A minibinder against an acyltransferase from Nocardioides anomalus

The binder covered a stretch of the acyltransferase that ran from a charged helix near the N-terminus, across loops bearing aliphatic and aromatic side chains, to the C-terminal tail. It was a helical protein of 75 residues, and its second helix supplied most of the interface. All structures and binding effects described here were predicted by computation, not measured.

Target sequence: MHAAWRFAERAGEVVPGSPLADRFGSFGPGSCIGFPPATLLNVHAVHLGRDVLVGRQATLAAGYGEGDHRLGDRALVLGDGCVLGAGTTITAHERIELGAHVYAGQGVFITDASHGYQDPDTPIGRQFGRHEPVVVGAGTWLGHGAVVLPGARIGRNVVVAAGAVVRGTVPDHAVVAGNPARVVRRLEPGLGWVSQGGDVRPLAPFADPV

Starting binder sequence: MTNEEFIKRFDEEAAEMREIFEEAKNGSQGDKDFAQRQFKLFALFVRAVLFEVPKEDEETAEKYKRKFEEIKALQ

Here is the predicted structure of the unmutated complex.
């Protein structure tokens, strides 16, 4: 019964004014989290701007568990107009910030935490690593299944290719791909989008975005 | 993902989106708002698919674009 399933999906959406939305640190007008979520954890530290759309099966998790006393009030911040595809997972412990109009494809993974491995006699899962804040600049597109690791600083209007694994800094207006992600194309003012091999794609007006 | 896997997944997503638009056609404003949110997510998925099509495979890219435009026209 598709109509019955559609009713449940619509009725279960998290929208402004709903009891669950009120538990968020911020939940801006026009924003919506699709039903069902996978995990919503410590959402008092999660802030959605206006017109944020999150697909079904998403994880927006702050901290290591309920009542994490180390958790700040703004561990995860989604700027205005962000769109997160189904199954996207963001686990924030110190700070993950997405600028305005960041689009994440399905199954994107973003985290600011890792495990330590300095002690050879302790299981890695019992060793705590550092939290390294993540910033994703406005207008950036994180391709399907992309991974953004602790300490990543991705510029604005970047394209992260599907399945790319990003750590470190990505300059504005770059296209990055691979694991580890490397810049494969950049905007050169006055020329267009230039590849590592010197190939140029000229600037062209968009008639209609997808 | 292989080309066959992308085509199958695209066709499944497109079929679901067609159903959502048809259900919204005579539905409440809430049903129509839901359809628009789902279409925004579908468009994001189509962008990902098109980005992954090899540049030399213009035929496949145009096929996905045509299928997307058919869905877009149902709005």
């Amino acid at each position: 019964m598709h109509a019955a399933w559609r009713f449940a999906e619509r009725a279960g959406e998290v929208v402004p004014g709903s009891p669950l939305a009120d538990r968020f640190g911020s939940f801006g007008p026009g924003s919506c989290i699709g039903f069902p979520p996978a995990t919503l954890l410590n959402v008092h530290a999660v802030h959605l701007g206006r017109d944020v759309l999150v697909g079904r099966q998403a994880t927006l998790a702050a901290g290591y568990g309920e009542g994490d006393h180390r958790l700040g009030d703004r561990a995860l911040v989604l700027g205005d107009g962000c769109v997160l595809g189904a199954g996207t997972t963001i686990t924030a412990h110190e700070r993950i910030e997405l600028g305005a109009h960041v689009y994440a494809g399905q199954g994107v993974f973003i985290t600011d935490a890792s495990h330590g491995y300095q002690d050879p006699d302790t299981p890695i899962g019992r060793q705590f690593g550092r939290h390294e804040p993540v910033v994703v600049g406005a207008g950036t597109w994180l391709g399907h299944g992309a991974v953004v690791l602790p300490g990543a600083r991705i510029g604005r209007n970047v394209v992260v290719a599907a399945g790319a694994v990003v750590r470190g800094t990505v300059p504005d207006h770059a296209v990055v791909a691979g694991n580890p992600a490397r810049v494969v194309r950049r905007l050169e003012p006055g020329l267009g989008w230039v590849s590592q091999g010197g190939d140029v794609r000229p600037l062209a007006p968009f008639a209609d975005p997808v | 993902m292989t080309n066959e896997e992308f085509i199958k997944r695209f066709d499944e997503e497109a079929a679901e989106m067609r159903e959502i638009f048809e259900e919204a056609k005579n539905g409440s404003q809430g049903d129509k708002d839901f359809a628009q949110r789902q279409f925004k997510l579908f468009a994001l998925f189509v962008r990902a698919v098109l980005f992954e099509v090899p540049k030399e495979d213009e035929e496949t890219a145009e096929k996905y674009k045509r299928k997307f435009e058919e869905i877009k026209a149902l709005q």

Each mutant was made from the best design up to that point, called the parent, and compared with it.

The first mutant changed Ala48 to Asp in the binder's second helix, which basically pushed predicted binding upward. Alanine had only grazed the target's Trp141, whereas aspartate reached the target's His144. The larger, polar side chain probably made use of loop surface that a methyl group could not reach. Although the binder's Gly30 lost a backbone hydrogen bond to the target's Arg10, this mutant became the parent.

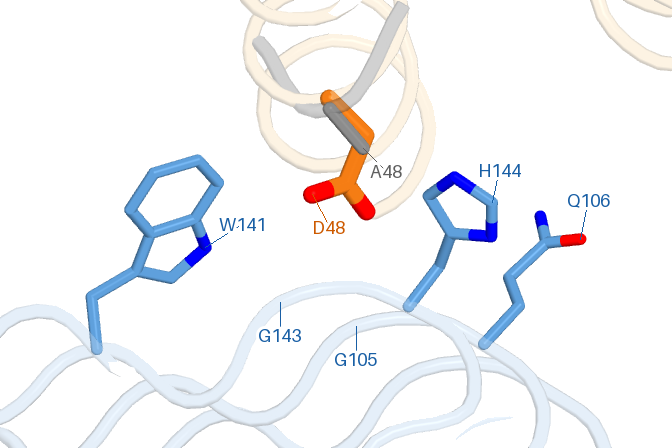
Ala48 to Asp, with the old side chain in gray, the new one in orange, and the target's Gln106, Trp141, Gly143 and His144 in blue. Each close-up shows one of several predicted models, with close polar atoms joined by dashes; the description keeps to bonds found in a majority of the models.

The mutant with Phe6 to Trp in the first helix and Phe34 to Tyr in the second was expected to bind more tightly than the parent. Tryptophan kept the contact with the target's His144 and extended to Ala162. Tyrosine stayed against the target's Arg6, Arg10 and Glu13 and hydrogen-bonded to its Glu9. Meanwhile the binder's Asp48 settled against the target's Trp141 and Gly143, and the binder's Glu52 bonded to the backbone of the target's Ala162. This comparison could not divide the credit, and both edits were carried forward.

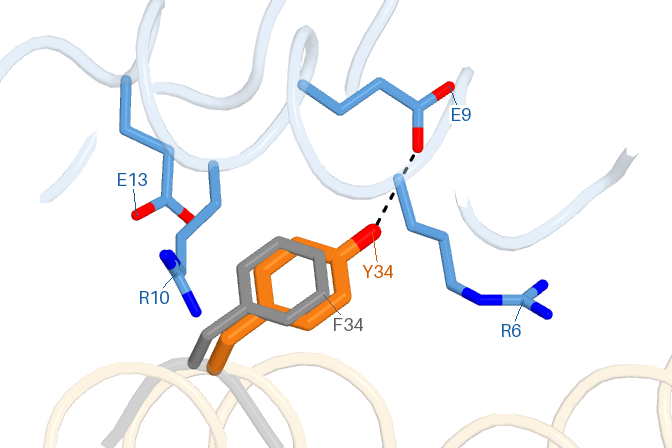
Phe34 to Tyr, with the target's Arg6, Glu9, Arg10 and Glu13.

With Leu41 to Lys and Arg47 to Ile, both in the second helix, the binder seemed in the predictions to bind far less strongly than the parent. The complex could no longer be modelled reliably, so there were no new contacts to read. Leucine had rested on the target's Leu53 and Gly55, while arginine had lain along its Tyr103, Trp141 and Val210 and formed a salt bridge with its Asp208. Putting a charge on a nonpolar patch or removing that salt bridge could each have been responsible. Neither edit was kept.

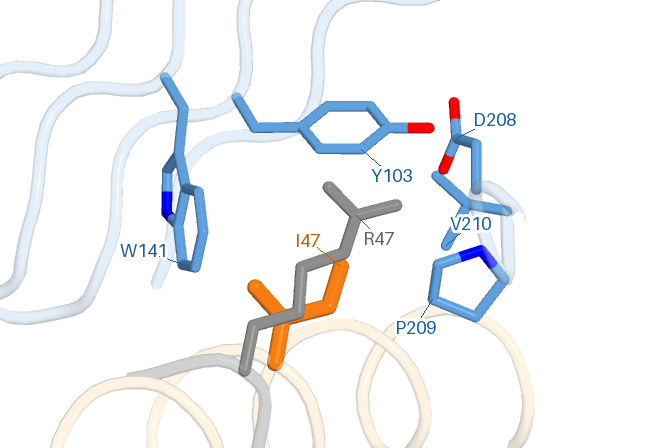
Arg47 to Ile, with the target's Tyr103, Trp141, Asp208, Pro209 and Val210.

Asp48 to Glu with Leu50 to Met, also in the second helix, was an affinity-reducing change in the modelled complex. Glutamate preserved aspartate's contacts with the target's Trp141 and His144, including a hydrogen bond to the His144 backbone, but no longer touched Gly143. Methionine found the target's Phe206, where leucine had only brushed Val210. The longer acid may have fitted the loop less snugly, though the two edits were not separated. The parent stayed.

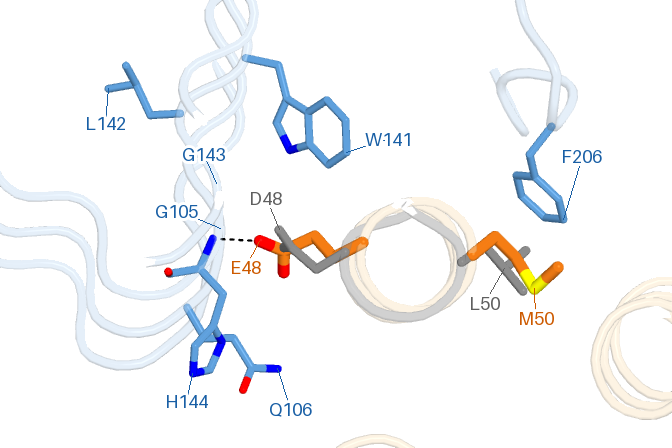
Asp48 to Glu and Leu50 to Met, with the target's Trp141, Gly143, His144 and Phe206.

The binder bearing Glu23 to Ile in the first helix and Arg37 to Pro in the second was predicted to stick to the target about as well as the parent. Isoleucine gave up a salt bridge with the target's Arg6 and lay against Ala3, Ala4 and Phe7. Proline kept contact with the target's Leu53 but lost arginine's contact with Cys32 and its salt bridge with Glu13. New nonpolar contact may have offset the lost charge pairs, or these pairs may have contributed little. The edits were not adopted.

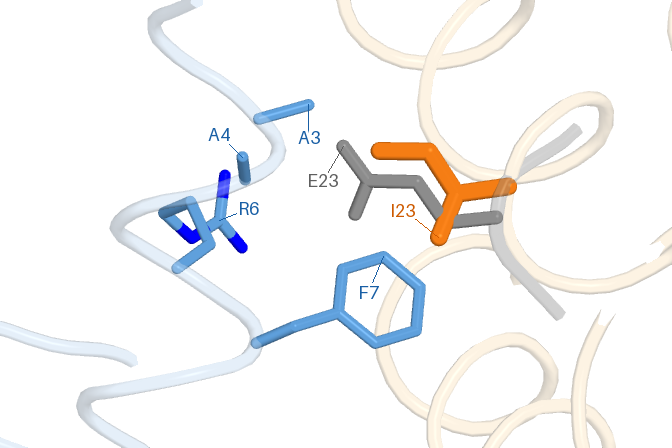
Glu23 to Ile, with the target's Ala3, Ala4, Arg6 and Phe7.

Arg9 to Gln in the first helix and Asp31 to Gln in the second produced tighter predicted binding than the parent. The binder's Gln9 hydrogen-bonded to the target's Gln106, as arginine had. Its Gln31 lay against the target's Arg10, where aspartate had formed a salt bridge, and its Tyr34 gained packing against the target's Glu9. Neutral amides evidently sufficed at both sites, but the contacts did not clearly explain the gain or assign it to one edit. This mutant became the parent.

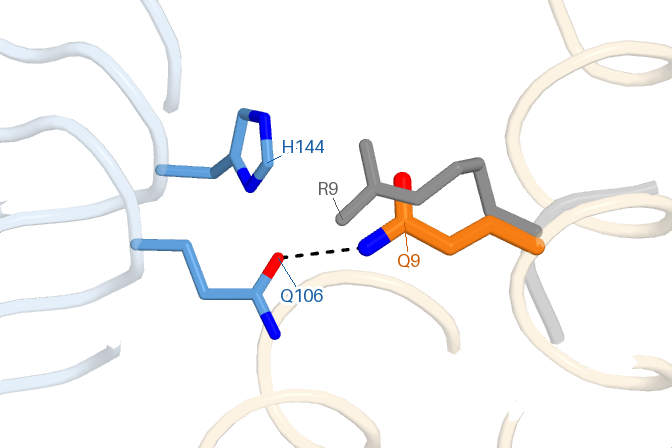
Arg9 to Gln, with the target's Gln106 and His144.

Phe51 to Leu, in the second helix, pushed predicted binding sharply downward. Phenylalanine had sat against the target's Trp141 and Val159, whereas leucine held no consistent contact, and the binder's Trp6 also lost the target's Ala162. Being hydrophobic was apparently not enough at a site that suited the reach and flat face of a ring. The edit was dropped.

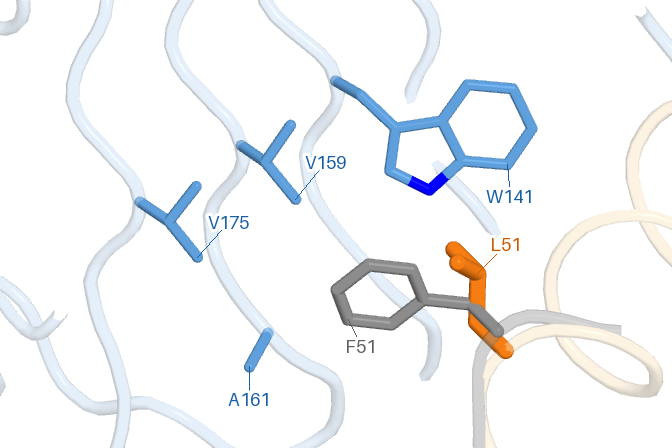
Phe51 to Leu, with the target's Trp141, Val159, Ala161 and Val175.

The Val46 to Leu mutant, altered in the same helix, was expected to bind much less tightly than the parent. Valine had touched the target's terminal Val210, but leucine met Pro209 instead. The binder's Arg47 and its third-helix Phe68 both lost Val210 too, suggesting that the extra bulk disturbed the seating of the target's tail. Valine was retained.

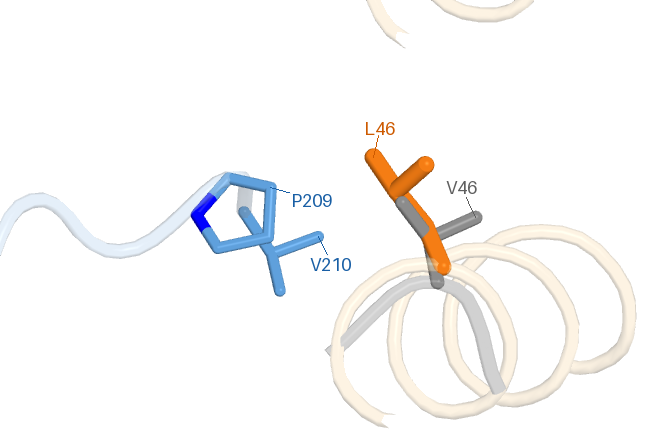
Val46 to Leu, with the target's Pro209 and Val210.

Trp6 to Tyr, in the first helix, seemed to leave the modelled binder much weaker than the parent. Tryptophan had spanned the target's His144 and Ala162, and tyrosine only skimmed them. The binder's Arg47 also came away from the target's Tyr103. The fused rings of tryptophan probably covered a gap that a single ring could not, and tryptophan stayed.

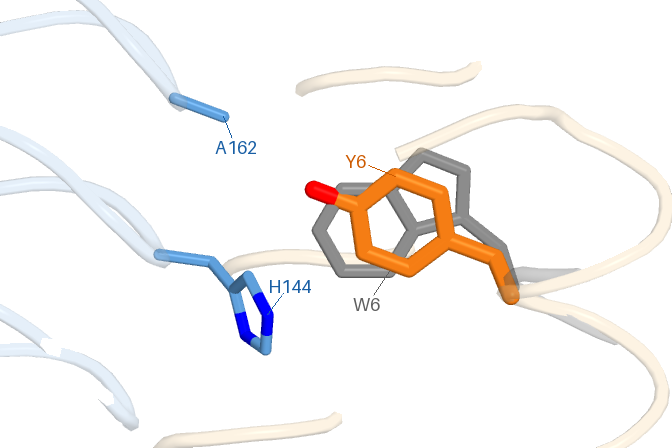
Trp6 to Tyr, with the target's His144 and Ala162.

Glu23 to Leu in the first helix with Glu52 to Leu in the second was a strongly affinity-reducing change in the predictions. Leu23 traded the salt bridge with the target's Arg6 for contact with Ala3, Ala4 and Phe7. Leu52 still touched the target's Ala162, but its side chain could not hydrogen-bond to the backbone, and the binder's Trp6 lost both the target's His144 and Ala162. Since a similar trade at position 23 had been tolerated in another pair, position 52 was the likelier cause, though it was not isolated. Both edits were discarded.

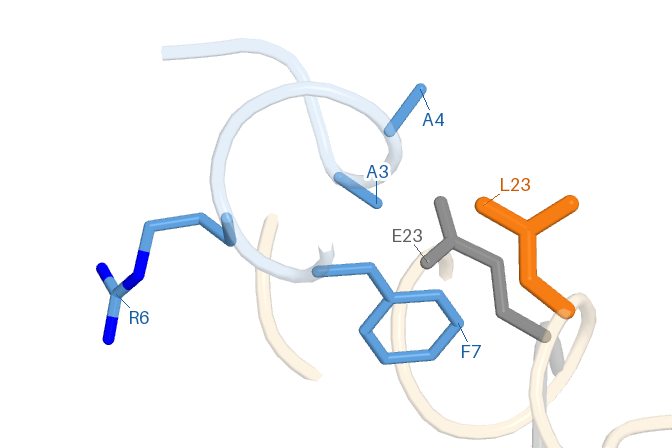
Glu23 to Leu, with the target's Ala3, Ala4, Arg6 and Phe7.

The binder bearing Glu52 to Asp alone was predicted to stick far worse than the parent. Aspartate kept the charge but hardly reached the target's Ala162, and the backbone hydrogen bond disappeared. The binder's Trp6 lost that alanine as well, and its Arg47 lost the target's Tyr103 and Val210. Taken with the leucine result, this suggested that the position needed both glutamate's length and its hydrogen-bonding tip. Glutamate was kept.

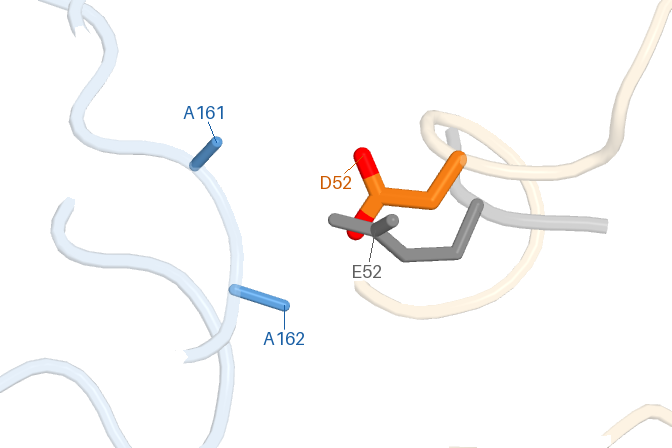
Glu52 to Asp, with the target's Ala161 and Ala162.

Ile20 to His, in the first helix, produced predicted binding roughly equivalent to the parent's. Histidine lay against the target's Arg6 as isoleucine had and added a hydrogen bond to it, while the binder's Tyr34 lost contact with that arginine. These changes may have cancelled, and a bond to a flexible arginine is often worth little against competing water. The parent was unchanged.

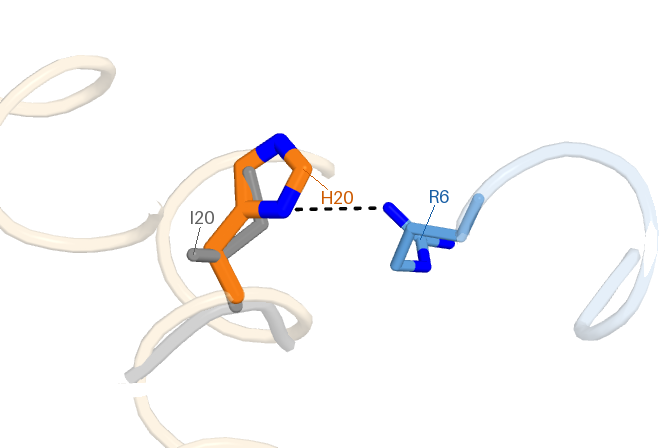
Ile20 to His, with the target's Arg6.

Tyr34 to Phe, restoring the starting residue in the second helix, moved predicted binding basically nowhere. Phenylalanine covered the same target residues, Arg6, Glu9, Arg10 and Glu13, without the hydrogen bond to Glu9. The hydroxyl therefore looked dispensable, which hinted that the binder's Trp6 had supplied the gain when the two were introduced together. Tyrosine remained in the parent.

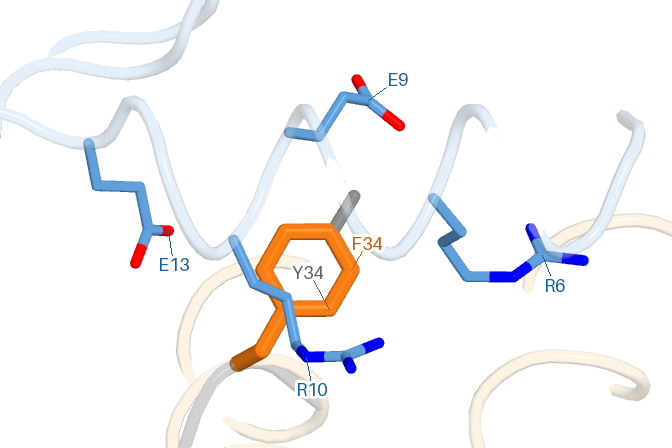
Tyr34 to Phe, with the target's Arg6, Glu9, Arg10 and Glu13.

The Tyr34 to Ile mutant was expected to bind far less tightly than the parent. Of the target helix that tyrosine had covered, isoleucine touched only Arg10, and farther away the binder's Phe68 lost the target's Val210. A broad ring could presumably lie across the aliphatic stems of those charged side chains in a way that a short, branched residue could not. The edit was rejected.

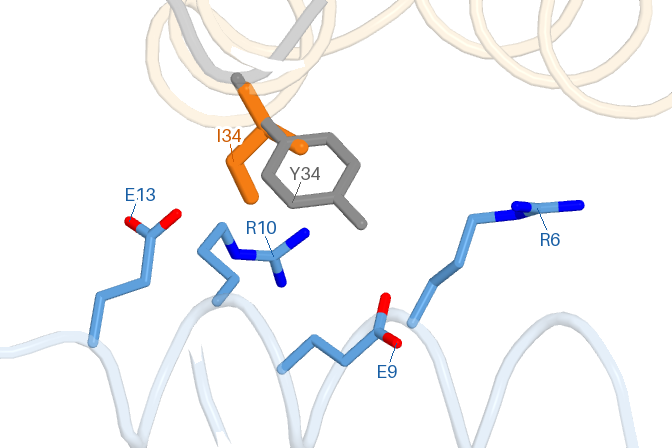
Tyr34 to Ile, with the target's Arg6, Glu9, Arg10 and Glu13.

Val46 to Ile seemed, as modelled, to make the binder hold less strongly than the parent. Isoleucine lost valine's contact with the target's Val210 and found no lasting replacement. The binder's Phe68 also lost Val210, and its Phe45 left the target's Gln106. The penalty was milder than with leucine, perhaps because isoleucine shares valine's branching, but even one added carbon appeared to be too much. Valine again stayed.

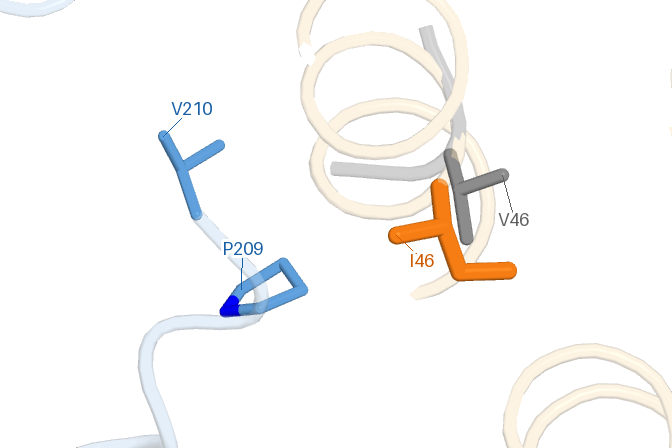
Val46 to Ile, with the target's Pro209 and Val210.

Ile20 to Glu in the first helix with Tyr34 to Gln in the second reduced computed affinity greatly. Glutamate kept the contact with the target's Arg6 and added a salt bridge to it. Glutamine touched and hydrogen-bonded to the target's Arg10 but left Arg6, Glu9 and Glu13, and the binder's Gln38 gained a hydrogen bond to the target's Arg56. Loss of the ring was the likelier cause, given the isoleucine result at position 34, although a cost from the binder's Glu20 could not be excluded. Neither edit was carried forward.

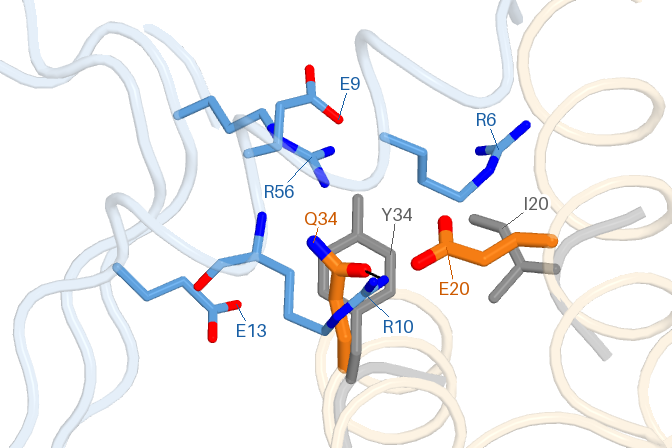
Ile20 to Glu and Tyr34 to Gln, with the target's Arg6, Glu9, Arg10, Glu13 and Arg56.

The binder bearing Leu44 to Tyr, in the second helix, was predicted to stick much worse than the parent. Tyrosine kept leucine's contacts with the target's Val83 and Tyr103 and added a backbone hydrogen bond to Tyr103. Its neighbours were rearranged, however: the binder's Lys40, Arg47 and Asp48 lost the target's Val83, Tyr103 and Gly143, respectively, and Asp48 formed new hydrogen bonds to the target's Tyr103 and Trp141. The ring probably crowded a site that leucine already filled, and the edit was dropped.

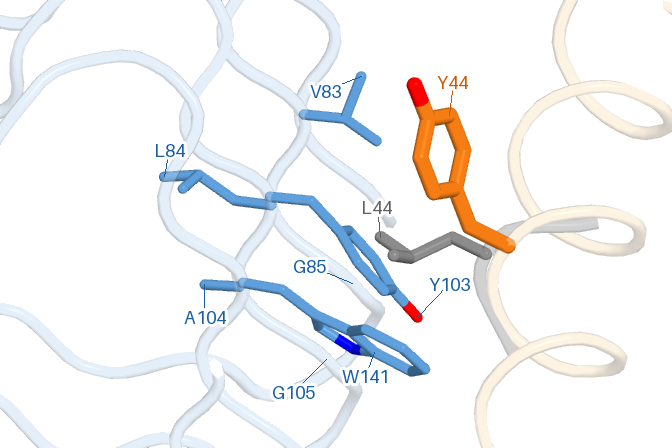
Leu44 to Tyr, with the target's Val83, Gly85, Tyr103 and Trp141.

The best design overall was thus the parent carrying Phe6 to Trp, Arg9 to Gln, Asp31 to Gln, Phe34 to Tyr and Ala48 to Asp. It was predicted to bind far better than the starting design, with a confidently modelled interface.

Final binder sequence: MTNEEWIKQFDEEAAEMREIFEEAKNGSQGQKDYAQRQFKLFALFVRDVLFEVPKEDEETAEKYKRKFEEIKALQ

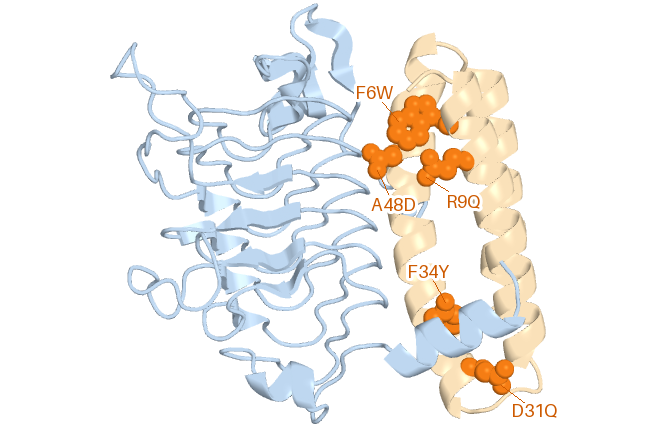
The whole final complex, with the target in pale blue, the binder in pale orange and the side chains that differ from the start as orange spheres.

Overall, the predictions favored aromatic side chains at three binder positions: Trp6 across the target's His144 and Ala162, Phe51 against its Trp141 and Val159, and Tyr or Phe at 34 across its N-terminal helix. They favored closely sized aliphatic residues between these, with the binder's Leu44 on the target's Val83 and Tyr103 and its Val46 on the target's Val210. The preferred acids reached the target's backbone, Asp48 at His144 and Glu52 at Ala162. Keeping the binder's Leu41 and Arg47, and placing glutamine at its positions 9 and 31, were also favored, although each pair was tested only together. Binder positions 20, 23 and 37 looked more tolerant. The changes to avoid, by these predictions, were shrinking or removing the rings, enlarging positions 44 or 46, shortening Glu52, and accepting a new hydrogen bond or salt bridge at the cost of the surrounding fit.